Biochemist: The target is the bacterial glycine cleavage system H protein: MASYPSDLKYTKDHEWARLEADGTVRVGVTAYAVEQLGDVTLVDLPKVGTKLEEHGRFGDIESVKTVSELFSPIAGEVVAVNDALDGKPELVNEGPYDKGWMIAIKPAGGLDGLMDAAAYEAFLGTLDH

The starting antibody Fv is: VH: QVQLQQSGPRLVRPSQTLSLTCAISGDSIDSGGVYWSWIRQSPSRGLEWLGRTSSDNSGSNDYAVSVKSRITVNPDTSRNQFTLQLNSVTPEDTALYYCARMITGWFYAYFDYWGQGTLVTVSS VL: QSALTQPASVSGSPGQSITISCTGTSSDVGKIASVSWYQQHPDKAPKVLLYDDSTRPSGVSSRFSGSKSGNTASLTISGLQAEDQADYHCSSRASKGQYVFGGGTKLTVL

Here is the predicted structure of the unmutated complex.
């Protein structure tokens, strides 16, 4: 599978956003984030109905070696969460872009300010880690 | 330049509520990428993070486990300030209380600007 | 019983280098993530020296450097000066959204 699918938008916080056919936006973490985390042990996600700002914190993610916070790529309202991650957080490792999705947002704006895959890969090339 | 100015009572009786206010200048309380925290310091426990602003309904862990049942940290966007409320205090809550700006990124968190500190004594 | 263990005190002479350690101590809360370091002079608020293990904020002297290996972070102060005499604290994220500080290290400059 491609490390950074071309149909997604990306943030400097290593979250991805996918605009779905029903107009909602799905959000998860990138393969780079998963590589840095290692084995994910806990994902703490918000309640449906939570309103988020761009770069607003929506949850926490923990792994065997570190802990991190999750930030929304866009403003909007949470309309769904991936309940499977409560019992199986390792789904984030197994498929960060499919079964490891985290929230779905009813967006308040567009995705135009986010990076495409090429821009994200260029951004990763500027990091020392 | 960001400045944090603390205010509030310095003496609180046991079982009452400790309330402190931190006024922000040089930044906005709703700026992205930052959160606003309370930290206390005592000789026996050193520096102790207490909690941060809870501006969303994510169900997140915004408060230290040791005080989670008694603490509330509230933003006040109209006054560009935030407050600490710590209920049911005991003499063990006697400490020097700081507010601080919390800078967060995916891989890090740190406190770059601190208030001047307020020594709060809890005694009867 | 801090989740982060620091030596209680260290000392050095002007011009020397010293290192202060910060180690995670418990299986539940003791793993360290990205570490930050703070300097605190008497009767003053702490001042951040390093974050993300080794990154200096603008205005912090290059005499302060940091590293991390395994579950131990280190702060090194080179070219020790009298004004470096202060308390030094480490901090890290911990499990379940917690943030923890080490017990602190008193640096004496002889």
């Amino acid at each position: 599978m491609a490390s950074y699918p071309s149909d997604l938008k990306y943030t400097k916080d290593h979250e991805w956003a996918r605009l779905e056919a029903d107009g909602t936006v799905r959000v998860g973490v990138t393969a780079y984030a998963v590589e840095q985390l290692g084995d994910v042990t806990l994902v703490d996600l918000p309640k449906v109905g939570t309103k988020l700002e761009e770069h607003g914190r929506f949850g926490d993610i923990e792994s065997v070696k570190t802990v991190s916070e999750l930030f929304s790529p866009i403003a909007g309202e949470v309309v769904a969460v991936n309940d499977a991650l409560d019992g199986k957080p390792e789904l984030v490792n197994e498929g960060p872009y499919d079964k490891g999705w985290m929230i779905a947002i009813k967006p308040a704006g567009g995705l135009d300010g986010l990076m495409d895959a090429a821009a994200y890969e260029a951004f990763l090339g500027t990091l020392d880690h | 330049q960001v400045q944090l100015q603390q205010s509030g009572p310095r003496l609180v009786r046991p079982s009452q509520t400790l309330s402190l206010t931190c006024a922000i200048s040089g930044d906005s309380i709703d700026s992205g990428g930052v959160y606003w925290s309370w930290i206390r310091q005592s000789p026996s426990r050193g520096l102790e993070w207490l909690g941060r602003t809870s501006s969303d309904n994510s169900g997140s862990n915004d408060y230290a486990v040791s005080v989670k049942s008694r603490i509330t940290v509230n933003p006040d966007t109209s006054r560009n300030q935030f407050t600490l409320q710590l209920n049911s205090v005991t003499p063990e809550d006697t400490a020097l209380y700081y507010c601080a700006r919390m800078i967060t990124g995916w891989f890090y968190a740190y406190f770059d600007y601190w208030g001047q500190g307020t020594l709060v004594t809890v005694s009867s | 019983q801090s989740a982060l263990t620091q030596p209680a005190s260290v000392s050095g002479s002007p011009g020397q280098s010293i290192t202060i350690s910060c180690t995670g101590t418990s299986s539940d809360v003791g793993k360290i993530a990205s570490v930050s370091w703070y300097q605190q002079h008497p009767d003053k608020a702490p001042k951040v020296l390093l974050y993300d293990d080794s990154t200096r904020p603008s205005g912090v002297s290059s005499r302060f450097s940091g590293s991390k290996s395994g579950n131990t972070a280190s702060l090194t102060i080179s070219g020790l000066q009298a004004e470096d005499q202060a308390d030094y604290h480490c901090s890290s994220r911990a499990s379940k959204g917690q943030y923890v500080f080490g017990g602190g290290t008193k640096l004496t400059v002889l």

Structural biologist: Every structure and outcome here is a computed prediction, with nothing measured in a lab.

Biochemist: Numbering each chain sequentially, the first step is light-chain R93I. The arginine lies against target Glu69 and forms a salt bridge with it. Is binding up, down or flat?

Structural biologist: Predicted binding is far down, so the starting design remains the current lead. No reliable pose emerges, but a short, branched isoleucine may be unable to reach the surface that arginine covers.

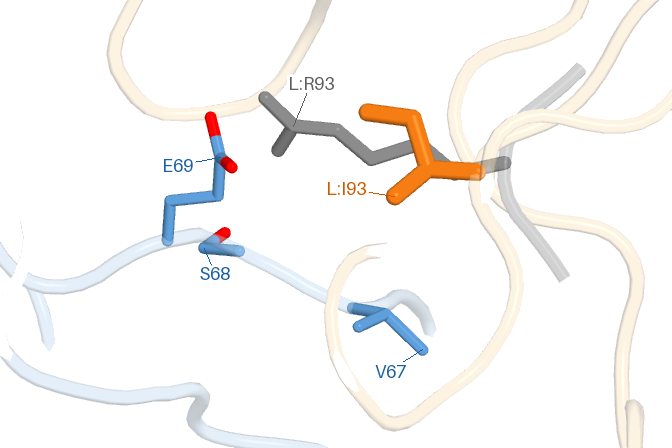
Light-chain R93I beside target Val67, Ser68 and Glu69, with the old side chain gray, the new one orange and target residues blue. Dashes in these pictures mark polar contacts in a single prediction; the discussion ignores those that don't recur across predictions.

Biochemist: Next come heavy-chain S58N and G59R. Ser58 grazes target Thr50, Arg57 and Phe58, while Gly59 has no stable contact. Does the variant gain or lose affinity?

Structural biologist: It is predicted to lose a great deal, and neither mutation is kept. Its placement is uncertain. Added positive charge near target Arg57 or lost glycine flexibility could be responsible, but the mutations aren't separated.

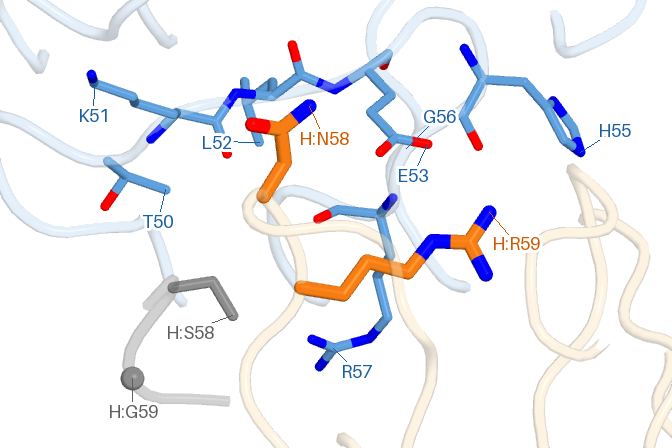
Heavy-chain S58N and G59R laid onto the earlier pose, near target Thr50, Glu53 and Arg57.

Biochemist: Heavy-chain Trp106 hydrogen-bonds to target Glu15 and the backbones of Asp13 and Glu69, and nestles among residues including Val29, Ala33, Leu37, Ile61 and Leu70. How does W106M rank against the current lead?

Structural biologist: Far above it in predicted binding, so it takes over. Methionine touches target Asp13, His14, Val29 and Ala33, and keeps a backbone hydrogen bond to Ser68. Neighboring heavy-chain Phe107 trades target Tyr32 for Ala33 and Leu37. A slimmer, flexible side chain probably suits this largely hydrophobic pocket and lets the phenylalanine settle alongside.

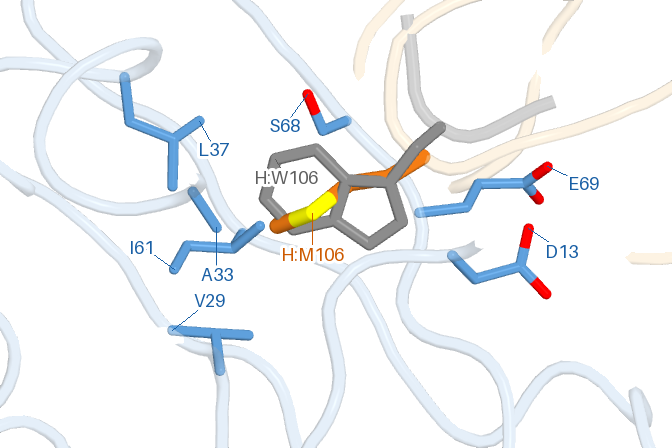
Heavy-chain W106M among target Asp13, Val29, Ala33, Leu37 and Ser68.

Biochemist: Heavy-chain Val34 has no lasting contact with the target. Should I worry that V34Y might wreck binding?

Structural biologist: No, it seems to leave predicted binding alone. Tyrosine finds no steady partner either, which likely explains why. The current lead keeps valine.

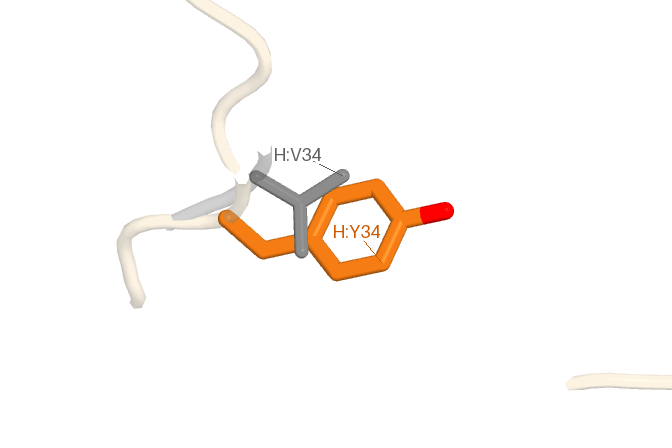
Heavy-chain V34Y, with no target residue close enough to draw.

Biochemist: Now take heavy-chain F107T with light-chain S95Y. Phe107 rests against target His14, Ala33, Gln36 and Leu37, and Ser95 hydrogen-bonds to target Glu62. Up, down or flat?

Structural biologist: Sharply down in the prediction, and both are dropped. There is no dependable pose to inspect. Threonine is probably too small to replace the ring against the target's helix, though the light-chain mutation may contribute.

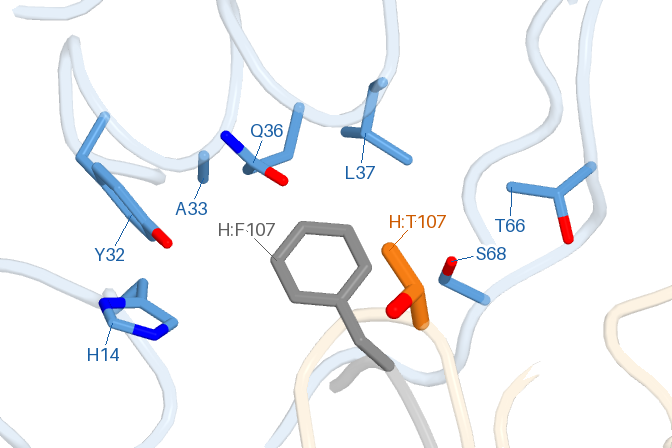
Heavy-chain F107T near target His14, Ala33, Gln36 and Leu37.

Biochemist: Heavy-chain Arg52 forms a salt bridge with target Glu69 but sits near the like-charged target Arg57. Does R52Y gain or lose affinity?

Structural biologist: It loses heavily in computed affinity, so arginine stays. Tyrosine only brushes Glu69. Heavy-chain Tyr35 also loses its bond to the target Arg57 backbone, and light-chain Arg93 comes away from target Val67 and Ser68. The salt bridge apparently outweighs the repulsion and may steady its neighbors.

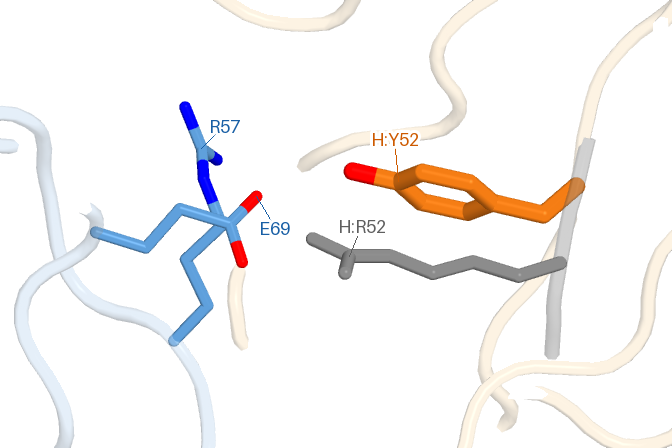
Heavy-chain R52Y beside target Arg57 and Glu69.

Biochemist: Where do heavy-chain D56Y and T104Y together rank? Asp56 just reaches target Lys51, and Thr104 leans on target Phe71.

Structural biologist: Below the current lead in predicted binding, so they are left behind. Tyr56 meets target Glu53 and Glu54, Tyr104 meets target His55 and Phe71, and each hydrogen-bonds to the target backbone. However, heavy-chain Tyr35 loses its bond to target Arg57. The added bulk may disturb an arrangement worth more than the new contacts.

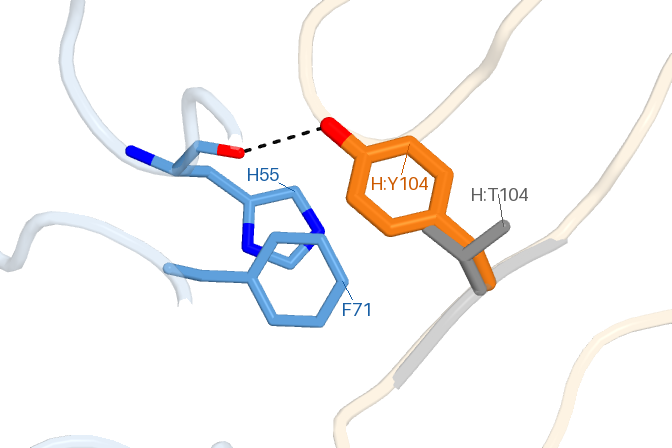
Heavy-chain T104Y beside target His55 and Phe71.

Biochemist: This step pairs light-chain R93Y and G97S. Arg93 lies along target Val67, Ser68 and Glu69, with its salt bridge, while Gly97 skims target Arg57, Asp60 and Glu69. Should I fear for binding?

Structural biologist: No, the pair is expected to enhance it, and both join the current lead. Tyr93 covers the same target strand, and also touches and hydrogen-bonds to Asp60. Ser97 bonds to target Arg57, and heavy-chain Ser54 to target Glu53, although light-chain Ser95 lets go of target Glu62. The salt bridge from position 93 thus looks dispensable. Reach and a polar tip, which isoleucine lacks, may matter more.

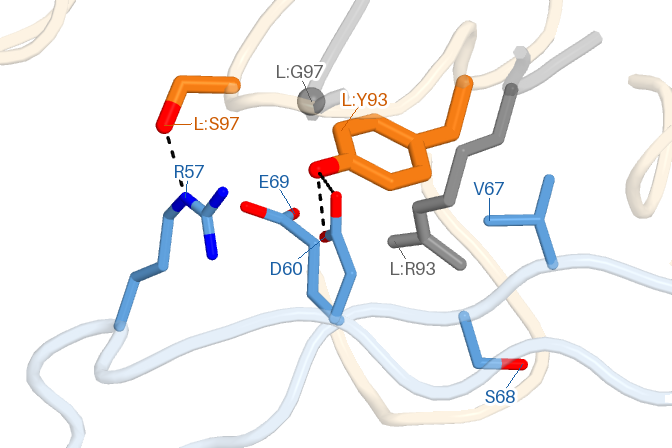
Light-chain R93Y and G97S with target Arg57, Asp60, Val67, Ser68 and Glu69.

Biochemist: Then comes heavy-chain G32T with light-chain S97G. Gly32 has no regular partner, and Ser97 has that bond to target Arg57. Does binding go up, go down or stay flat?

Structural biologist: About flat, as modelled, so the current lead stands. Thr32 scarcely reaches target Glu54, and Gly97 only grazes Arg57. This suggests light-chain Tyr93 supplies most of the previous gain, unless the threonine masks a loss.

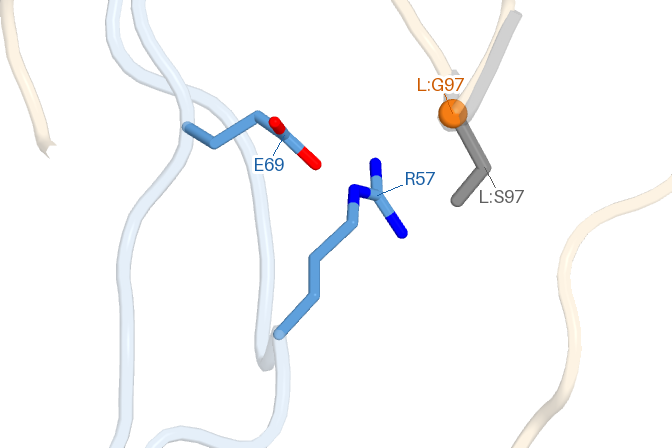
Light-chain S97G near target Arg57 and Glu69.

Biochemist: Heavy-chain Tyr35 hydrogen-bonds to the backbones of target His55 and Arg57, and presses against His55 and Phe71. Is affinity gained or lost with Y35R?

Structural biologist: Lost, by a wide predicted margin, so tyrosine stays. Arginine forms a salt bridge with target Glu69 but approaches the positive Arg57. The pose shifts, and heavy-chain Ser54 parts from target Glu53. A charge pair seemingly cannot replace the ring's fit against that loop.

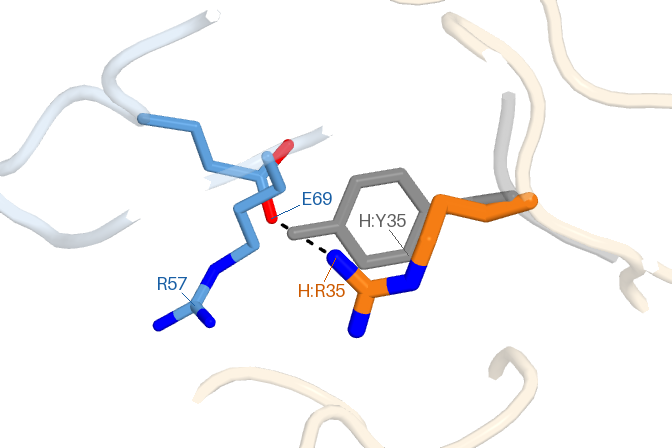
Heavy-chain Y35R near target Arg57 and Glu69, with the old binder laid onto the new pose.

Biochemist: How would you rank heavy-chain R52S plus T104F? Arg52 pairs with target Glu69, and Thr104 now hydrogen-bonds to target His55 as well as touching Phe71.

Structural biologist: Far below the current lead in the prediction, and neither carries forward. The variant cannot be placed reliably. Losing the salt bridge is a plausible cause, as with R52Y, but phenylalanine could also crowd position 104.

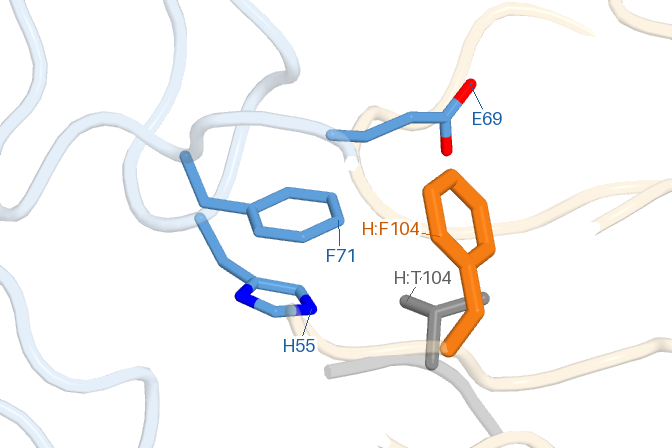
Heavy-chain T104F with target His55, Glu69 and Phe71.

Biochemist: Is heavy-chain D56Y with light-chain S95Y cause for concern? Asp56 now sits against target Glu53, despite their like charges, and Ser95 lightly touches target Asp60 and Val67.

Structural biologist: Yes, binding is predicted to worsen, so the current lead is unchanged. Tyr56 contacts Glu53 and bonds to it through its own backbone, while Tyr95 settles on Asp60 and Val67. Heavy-chain Ser54 and light-chain Tyr99 lose packing against target Glu53 and Glu69, respectively. These mixed changes don't clearly explain the decline.

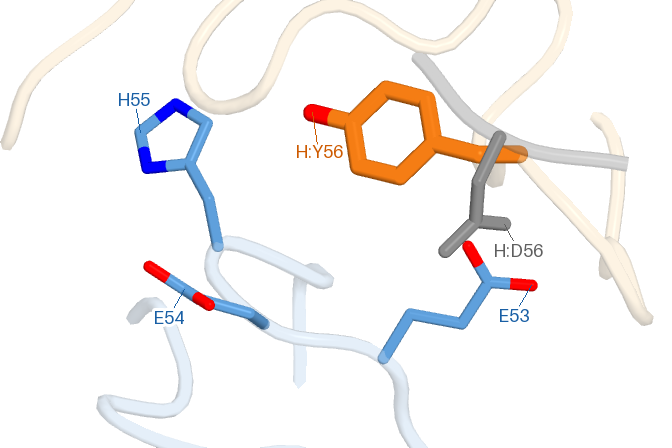
Heavy-chain D56Y beside target Glu53, Glu54 and His55.

Biochemist: Consider heavy-chain Y35D with light-chain K96H. Tyr35 holds target His55, Arg57 and Phe71, and the Lys96 backbone bonds to target Asp60. Up, down or flat?

Structural biologist: Computed binding is steeply down, and both are discarded. Asp35 lands near the negative target Glu69, His96 has no consistent contact, and the pose moves. Since either charge at position 35 accompanies a large drop, losing tyrosine is the likely common cause, though His96 may add to it.

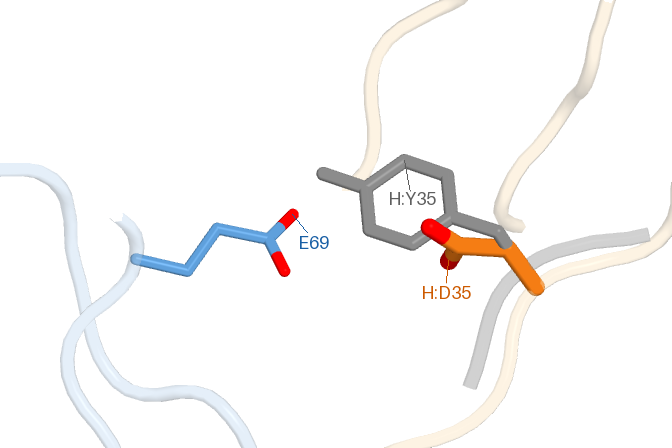
Heavy-chain Y35D near target Glu69, with the old binder laid onto the new pose.

Biochemist: Heavy-chain Phe107 still lies against target His14, Ala33, Gln36 and Leu37. Does F107Y gain or lose affinity?

Structural biologist: It loses predicted affinity, so phenylalanine remains. Tyrosine keeps those contacts and adds a hydrogen bond to the Ala33 backbone. Perhaps stripping water from the hydroxyl costs more than that bond returns.

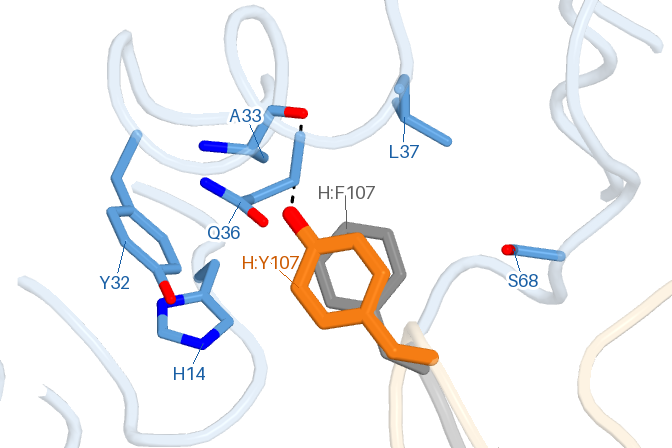
Heavy-chain F107Y among target His14, Ala33, Gln36 and Leu37.

Biochemist: Which design comes out best overall?

Structural biologist: The one carrying heavy-chain W106M and light-chain R93Y and G97S. Its interface is confidently modelled, and its predicted binding is far better than the starting design's. Its sequence is: VH: QVQLQQSGPRLVRPSQTLSLTCAISGDSIDSGGVYWSWIRQSPSRGLEWLGRTSSDNSGSNDYAVSVKSRITVNPDTSRNQFTLQLNSVTPEDTALYYCARMITGMFYAYFDYWGQGTLVTVSS VL: QSALTQPASVSGSPGQSITISCTGTSSDVGKIASVSWYQQHPDKAPKVLLYDDSTRPSGVSSRFSGSKSGNTASLTISGLQAEDQADYHCSSYASKSQYVFGGGTKLTVL

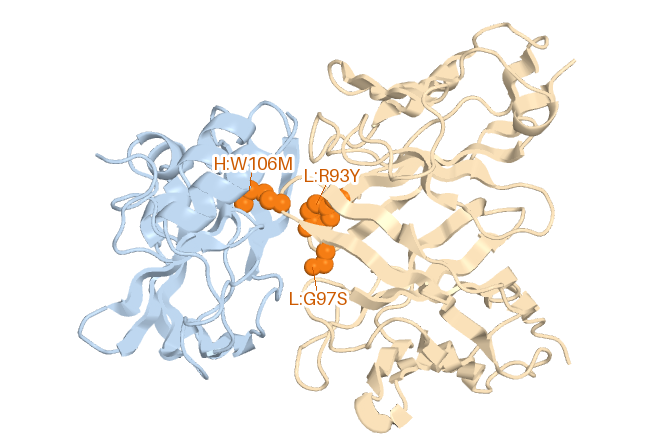
The whole final complex, with the target pale blue, the binder pale orange and side chains that differ from the start as orange spheres.

Biochemist: So what does this target want from a binder?

Structural biologist: The predictions favor well-fitted hydrophobic side chains around target Val29, Ala33 and Leu37: flexible methionine at heavy-chain 106 and phenylalanine at 107. They favor heavy-chain Tyr35 and the small, polar Thr104 against target His55 and Phe71. Target Glu69 is best served by a positive partner, heavy-chain Arg52, with a hydrogen bond from light-chain Tyr99. At light-chain 93, they favor a long side chain with a polar tip, apparently best a tyrosine spanning target Asp60 and the strand from Val67 to Glu69.

They argue against a charge at heavy-chain 35, removing the arginine at 52, adding a hydroxyl at 107, or shortening light-chain 93 to isoleucine. Extra aromatics at heavy-chain 56 and 104 or light-chain 95 also look unfavorable, though they appear only in paired mutations. On this surface, adding contacts does not reliably improve predicted binding.